Student: What surface does this antibody Fv cover? Its target is a dinitrogenase iron-molybdenum cofactor biosynthesis domain-containing protein.

Target: MDLIVAFCTDDGENFNDDHFGMAKYFHIYKFSDGRAEFVETRENVKYEEDKSLKHGDPGKARATASVMNGIDVMAGRKFGPNIVRLLNKFVCVVVKTDRIADAVKLINKNMDRIVEEKNKGKKRKHIVLKS

Starting design: VH: EVQLQQSGPELVKPGASVKMSCKASGYTFTRHPMNWVKQSHGKSLEWIGRIELLYDKIFYNQKFKGKATLTVDKSSRTAHMELRSLTSADSALYFCVRQDTLDGPTLDYWGQGTTVTVSS VL: DILLTQSPAILSVSPGERVSFSCRASQSVLSFLHWYQQRTNGSPRLVIKYATTLESGIPSRFSGSGSGTDFTLSINSVESEDIADYYCQQVLYLPPTFGGGTKLEIK

Modelled complex:
Amino acid sequence: MDLIVAFCTDDGENFNDDHFGMAKYFHIYKFSDGRAEFVETRENVKYEEDKSLKHGDPGKARATASVMNGIDVMAGRKFGPNIVRLLNKFVCVVVKTDRIADAVKLINKNMDRIVEEKNKGKKRKHIVLKS
Amino acid sequence: EVQLQQSGPELVKPGASVKMSCKASGYTFTRHPMNWVKQSHGKSLEWIGRIELLYDKIFYNQKFKGKATLTVDKSSRTAHMELRSLTSADSALYFCVRQDTLDGPTLDYWGQGTTVTVSS
Amino acid sequence: DILLTQSPAILSVSPGERVSFSCRASQSVLSFLHWYQQRTNGSPRLVIKYATTLESGIPSRFSGSGSGTDFTLSINSVESEDIADYYCQQVLYLPPTFGGGTKLEIK
Repeated sequence: MDLIVAFCTDDGENFNDDHFGMAKYFHIYKFSDGRAEFVETRENVKYEEDKSLKHGDPGKARATASVMNGIDVMAGRKFGPNIVRLLNKFVCVVVKTDRIADAVKLINKNMDRIVEEKNKGKKRKHIVLKS
Repeated sequence: EVQLQQSGPELVKPGASVKMSCKASGYTFTRHPMNWVKQSHGKSLEWIGRIELLYDKIFYNQKFKGKATLTVDKSSRTAHMELRSLTSADSALYFCVRQDTLDGPTLDYWGQGTTVTVSS
Repeated sequence: DILLTQSPAILSVSPGERVSFSCRASQSVLSFLHWYQQRTNGSPRLVIKYATTLESGIPSRFSGSGSGTDFTLSINSVESEDIADYYCQQVLYLPPTFGGGTKLEIK
């Protein structure tokens, strides 16, 4: 049972201050069998979002997804209106902490809940994790 | 055979800058982040930062922001670190270290080190 | 920054004895802890990764245990070639940090 999780960040240490898709970078971790390991950092693509769209800009959702090959889970402090589109492909986890290392510990502690949500497919809802 | 060959010892005066090099061979240079580590006289080890070569992005230990500048020349497979505004506290052994992307932040191959001595 | 406290500073043992190195983290780092060996005038060499996994090429007399905050490196029968300084490193929190090291001496 392996999960590949992307953590959104501008500085490598903390979550970015905006929605998941607005981060400069994604830190990729692999979680398996009660263990976690860092895999790589990915750079986000540039895309100017049309914020006038009521349910988010579909082009922004596609841009975010374009750098998420092999990713099961998106973890961030918040998601924008595009979360409805992201949930079709990804588990979306809202983590109520600032440091990515603390979020890694929260996800490790909550693996069963995340795997259960992944198995729901297109019926997924986001998960909120608190310390 | 993975090798990291570092430039030779530096004897420098306070206030000066020094730029050292680390030439990599035996692996695909751009697939492995390059890290830098300081070893002080008490043998304590401090991570300075790393370059993620695929995306040309750099992560610094906040302690070394403004002190160290990390760069690479991909064509010559050479990483560089510049230390500025040198003081006696910067006298140390400096390693370049390859990161194994398969195991994340595992520092698997170390250069031989470059000694920097700052003397008045 | 995560403080790693290694104890004792010096271990002095006879050949063939079992020895254990202690590393304690100021907060949980899960299993994100590595061990390095550094011989006199040498560069550090990875021995144990992720608390318990023996690095390829390292003798089977080395082992690692622990998770969270308390970690141990062990050598079950010390040999003269094991004379070195040993460092733990946490890699969960940025910046990665090292312990102060433990020097192994042979009587």

Tutor: It spans a helix, the neighbouring strands and nearby loops. The light chain makes most of the contacts, including the target's helical K105 and its strand residues R35 to E37. Numbering is sequential along each chain. Every structure and binding effect here is computed, not measured.

Student: Would heavy-chain H32→N/E52→L count as affinity maturation?

Tutor: No, predicted affinity erodes sharply, and the model cannot place the antibody reliably. Neither original residue touches the target consistently, so contacts don't explain the loss.

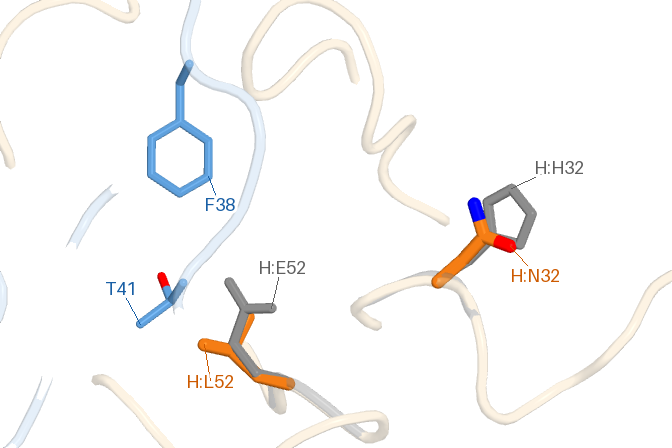
Heavy-chain H32→N/E52→L is overlaid on the earlier pose near target F38 and T41, with old side chains gray, new ones orange and target residues blue. Only one of the repeated predictions is pictured each time, with dashes for its possible hydrogen bonds; the description keeps to bonds found in a majority of the models.

Student: Is binding lost with heavy-chain R50→H?

Tutor: Yes, predicted binding declines steeply, leaving no dependable pose. This CDR-H2 arginine has no stable target contact in the starting design. Histidine is shorter and mostly uncharged, but the cause is unclear.

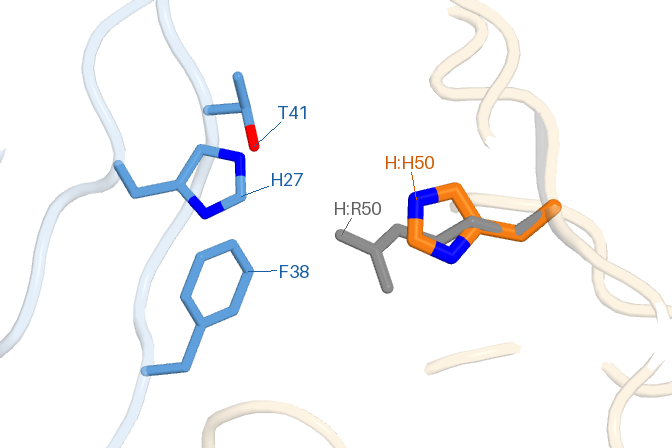
Heavy-chain R50→H is overlaid on the earlier pose near target H27, F38 and T41.

Student: How well does it bind after heavy-chain D103→G/light-chain Y50→Q?

Tutor: Probably better than before, by the prediction, so this becomes the current lead. Light-chain Q50 keeps the tyrosine's backbone hydrogen bond with target R35 but gives up its contact with E37. Heavy-chain 103 only grazes target F38 either way.

The pose shifts: heavy-chain L54 now rests against target Y25 and forms a backbone hydrogen bond with it, while heavy-chain E52 comes unfavorably near target E13. Smaller side chains may allow this reseating, but neither mutation can be credited alone.

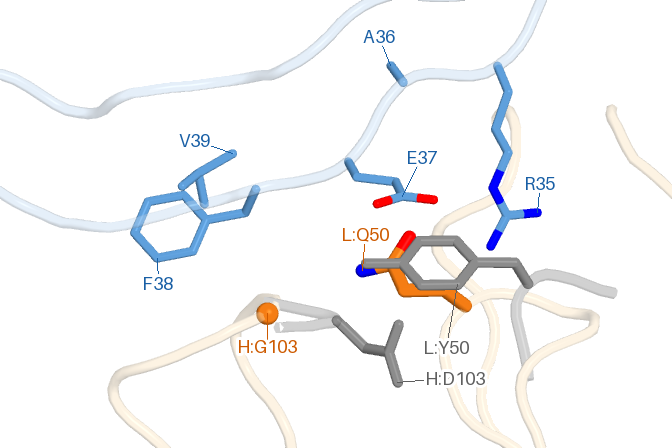
Heavy-chain D103→G and light-chain Y50→Q are shown with target R35, A36, E37, F38 and V39.

Student: Is the heavy-chain L102→I design worse at binding than the current lead?

Tutor: No, it is predicted to be better and takes over as the lead. In CDR-H3, leucine only brushes target V39, whereas isoleucine makes a backbone hydrogen bond with target T41. Branching nearer the backbone may favor an extended shape suited to that strand. The like-charge approach of heavy-chain E52 to target E13 also disappears, though heavy-chain Y55 loses contact with target H27.

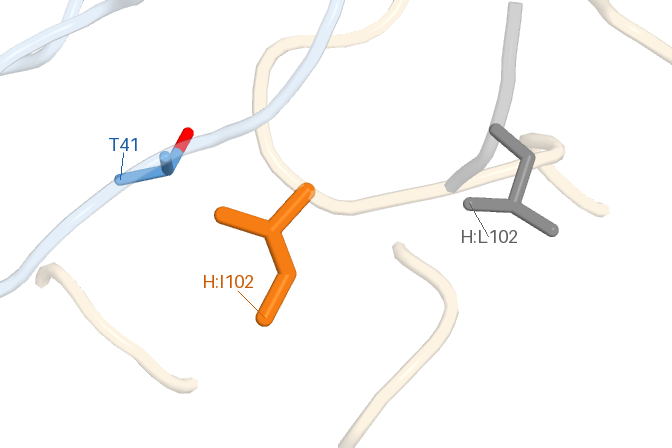
Heavy-chain L102→I is shown beside target T41, with the old binder overlaid on the new pose.

Student: Does heavy-chain G104→S/light-chain L30→M improve affinity?

Tutor: No, predicted affinity drops, so neither is kept. Light-chain M30 retains the leucine's contacts with target V104, K105 and N108 and adds A36, while light-chain F32 gains target V104. Heavy-chain 104 still just skims target F38. However, light-chain Q27 loses its hydrogen bond to target K105. The extra packing may not repay that, though either mutation could be responsible.

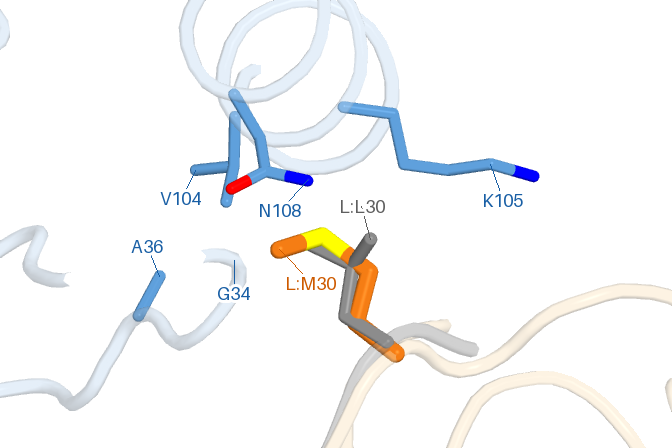
Light-chain L30→M is shown among target G34, A36, V104, K105 and N108.

Student: Would heavy-chain I102→S/light-chain S31→W mature affinity?

Tutor: No, computed affinity erodes badly, and no trustworthy pose emerges. In the lead, heavy-chain I102 bonds with target T41, while light-chain S31 lies against target R35 and hydrogen-bonds to the backbone of A36. Both strand contacts are at stake, so this design cannot separate their roles.

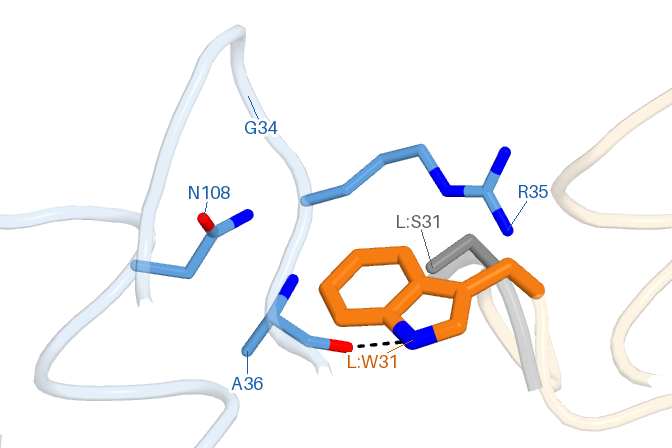
Light-chain S31→W is shown near target G34, R35, A36 and N108.

Student: Is binding lost with light-chain S31→W alone?

Tutor: Yes, predicted binding falls steeply, again without a reliable pose. The tryptophan is therefore enough to cause the loss. Its large ring probably cannot fit where serine reaches the backbone of target A36.

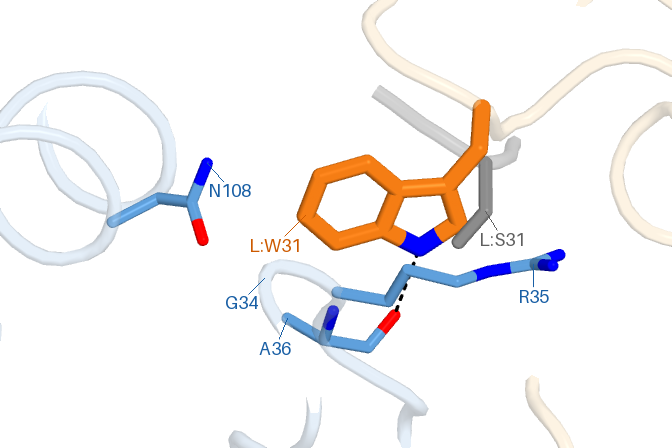
Light-chain S31→W alone is shown beside target G34, R35, A36 and N108.

Student: How well does it bind after heavy-chain F59→L?

Tutor: Probably far less well, since the model no longer settles on a complex. This CDR-H2 phenylalanine lies against target D11 and E13. Leucine is also hydrophobic, but may lack the broad, flat face needed to cover that loop.

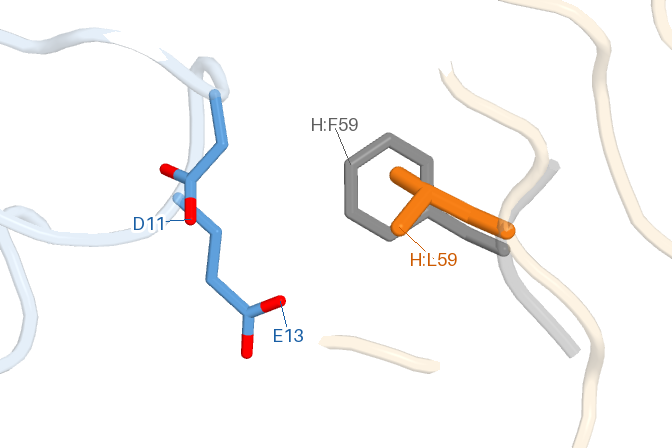
Heavy-chain F59→L is shown with target D11 and E13.

Student: Is light-chain Y93→K worse than the current lead?

Tutor: Yes, it is predicted to be much worse, with its placement uncertain. This CDR-L3 tyrosine nestles against target R99, A101 and K105 and hydrogen-bonds to D102 and K105. Lysine removes the ring and brings positive charge near two basic residues, which plausibly outweighs any attraction to D102.

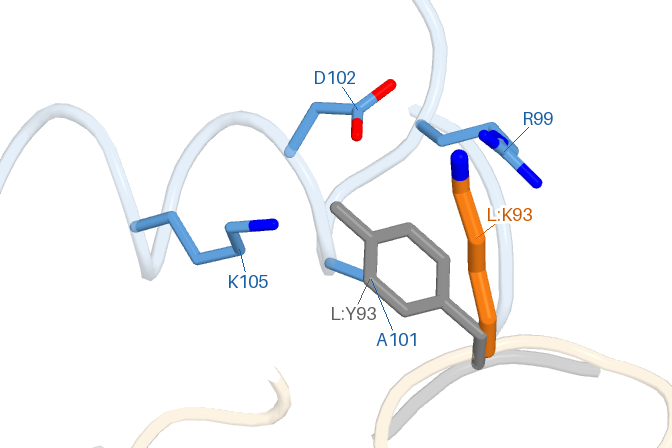
Light-chain Y93→K is overlaid on the earlier pose near target R99, A101, D102 and K105.

Student: Does light-chain Y93→W improve affinity?

Tutor: No, modelled affinity drops sharply, and the pose is unresolved. Tryptophan is aromatic but bulkier, and lacks the hydroxyl. The site seems to need tyrosine's particular shape and its hydrogen bonding to target D102 and K105.

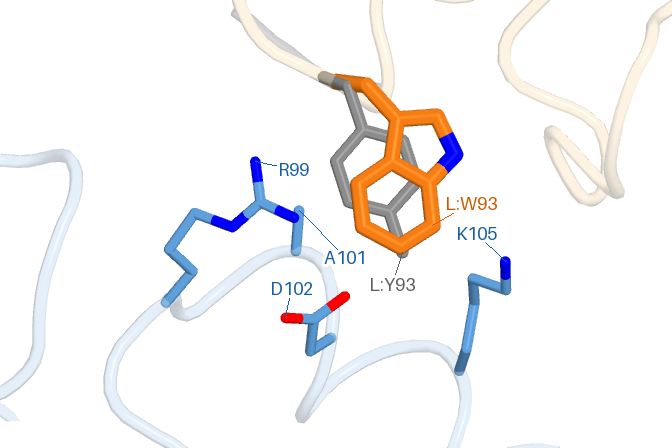
Light-chain Y93→W is overlaid on the earlier pose near target R99, A101, D102 and K105.

Student: Is heavy-chain G104→A an affinity-maturing mutation?

Tutor: No, predicted affinity erodes severely, with no convincing pose. The glycine hardly meets target F38, so contacts explain little. CDR-H3 may need a backbone shape that glycine adopts most easily. Yet the earlier design with the larger serine kept a pose, so size alone isn't the answer.

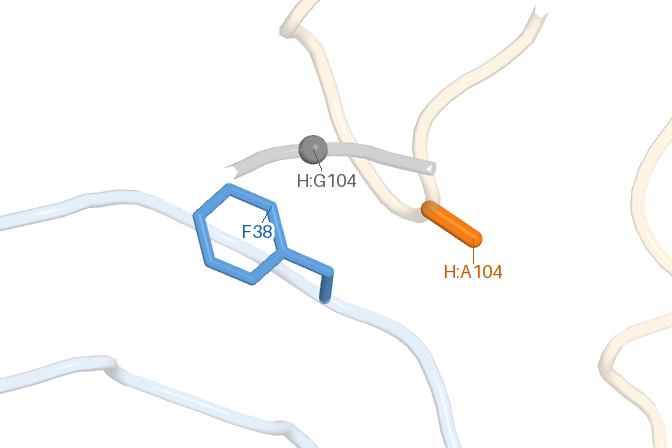
Heavy-chain G104→A is overlaid on the earlier pose near target F38.

Student: Is binding lost with heavy-chain R50→K/light-chain L94→R?

Tutor: No, predicted binding is preserved at about the same level, and the lead stays unchanged. Light-chain R94 keeps the leucine's contact with target E13 and adds a salt bridge, while heavy-chain 50 loses its faint touch on E13. Heavy-chain Y55 regains target H27, and light-chain T53 hydrogen-bonds to target R35. The mutations may offset each other, but these added contacts bring no clear benefit.

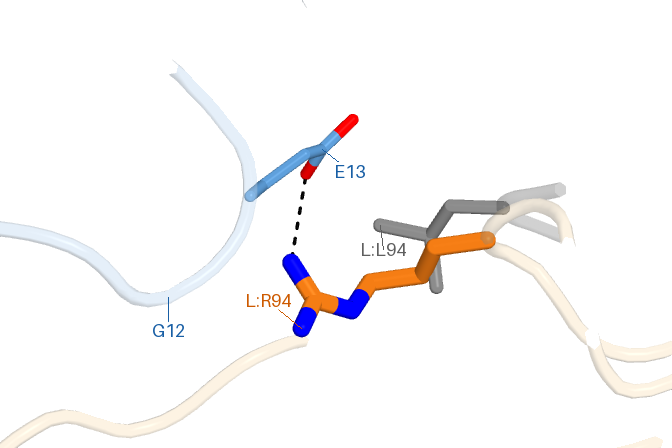
Light-chain L94→R is shown beside target G12 and E13.

Student: How well does it bind after light-chain S31→N?

Tutor: Probably better than before, according to the model, making this the current lead. Like serine, asparagine lies against target R35 and hydrogen-bonds to the backbone of A36. It is polar and compact enough to fit where tryptophan apparently cannot. The new contact is elsewhere, a salt bridge from heavy-chain K57 to target D11, so the benefit may be indirect.

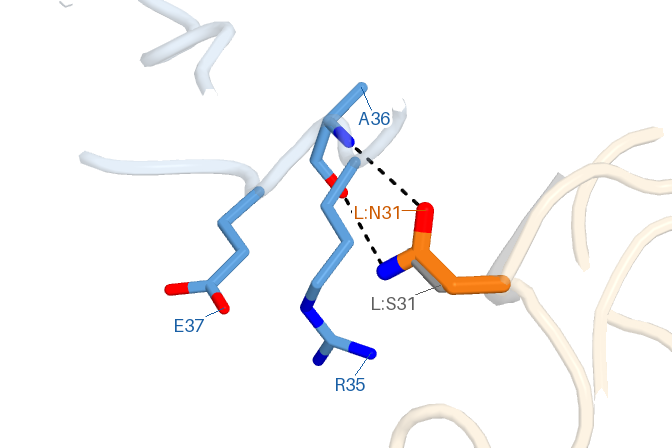
Light-chain S31→N is shown with target R35, A36 and E37.

Student: Is light-chain Y93→R worse than this lead?

Tutor: Yes, it is computed to be far worse, without a credible pose. Arginine can donate hydrogen bonds, but like lysine it probably fits poorly near target R99 and K105. Every replacement tried points to tyrosine's combination of ring and hydroxyl.

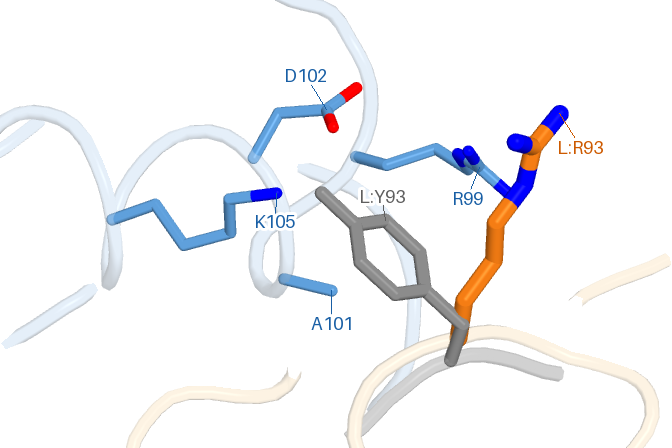
Light-chain Y93→R is overlaid on the earlier pose near target R99, A101, D102 and K105.

Student: Which design is best overall?

Tutor: The one carrying heavy-chain L102→I/D103→G and light-chain S31→N/Y50→Q. It is predicted to bind far better than the start, with a confidently modelled interface.

Final design: VH: EVQLQQSGPELVKPGASVKMSCKASGYTFTRHPMNWVKQSHGKSLEWIGRIELLYDKIFYNQKFKGKATLTVDKSSRTAHMELRSLTSADSALYFCVRQDTIGGPTLDYWGQGTTVTVSS VL: DILLTQSPAILSVSPGERVSFSCRASQSVLNFLHWYQQRTNGSPRLVIKQATTLESGIPSRFSGSGSGTDFTLSINSVESEDIADYYCQQVLYLPPTFGGGTKLEIK

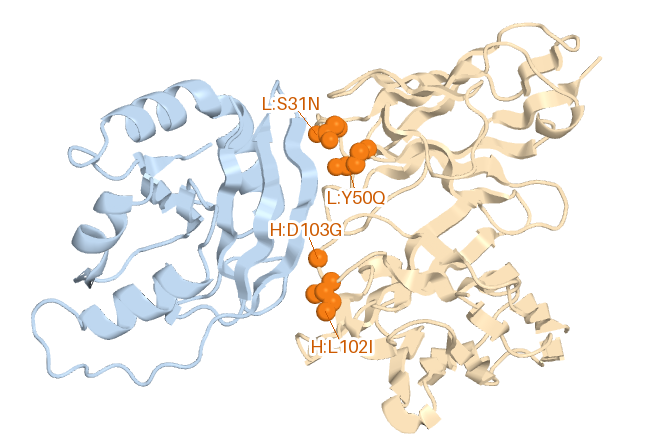
The whole final complex shows the target in pale blue, the binder in pale orange and the side chains that differ from the start as orange spheres.

Student: What does this target want from a binder?

Tutor: At the target's helix, the predictions favor tyrosine at light-chain 93, hydrogen-bonding to D102 and K105. Light-chain L30, F32 and L92 supply hydrophobic cover around target V104, while light-chain Q27 and S28 bond with K105.

Along the target's strands, they favor hydrogen bonds involving backbone: modest polar residues, light-chain N31 and Q50, at R35 and A36, with heavy-chain I102 at T41 and heavy-chain L54 at Y25.

At the target's acidic D11 and E13, they favor the ring of heavy-chain F59, alongside salt bridges from heavy-chain K57 and R50.

They argue against bulk at light-chain 31, basic or larger residues at light-chain 93, and leucine at heavy-chain 59. They also favor keeping heavy-chain G104 and avoiding histidine at heavy-chain 50, since residues that scarcely touch the target can still matter.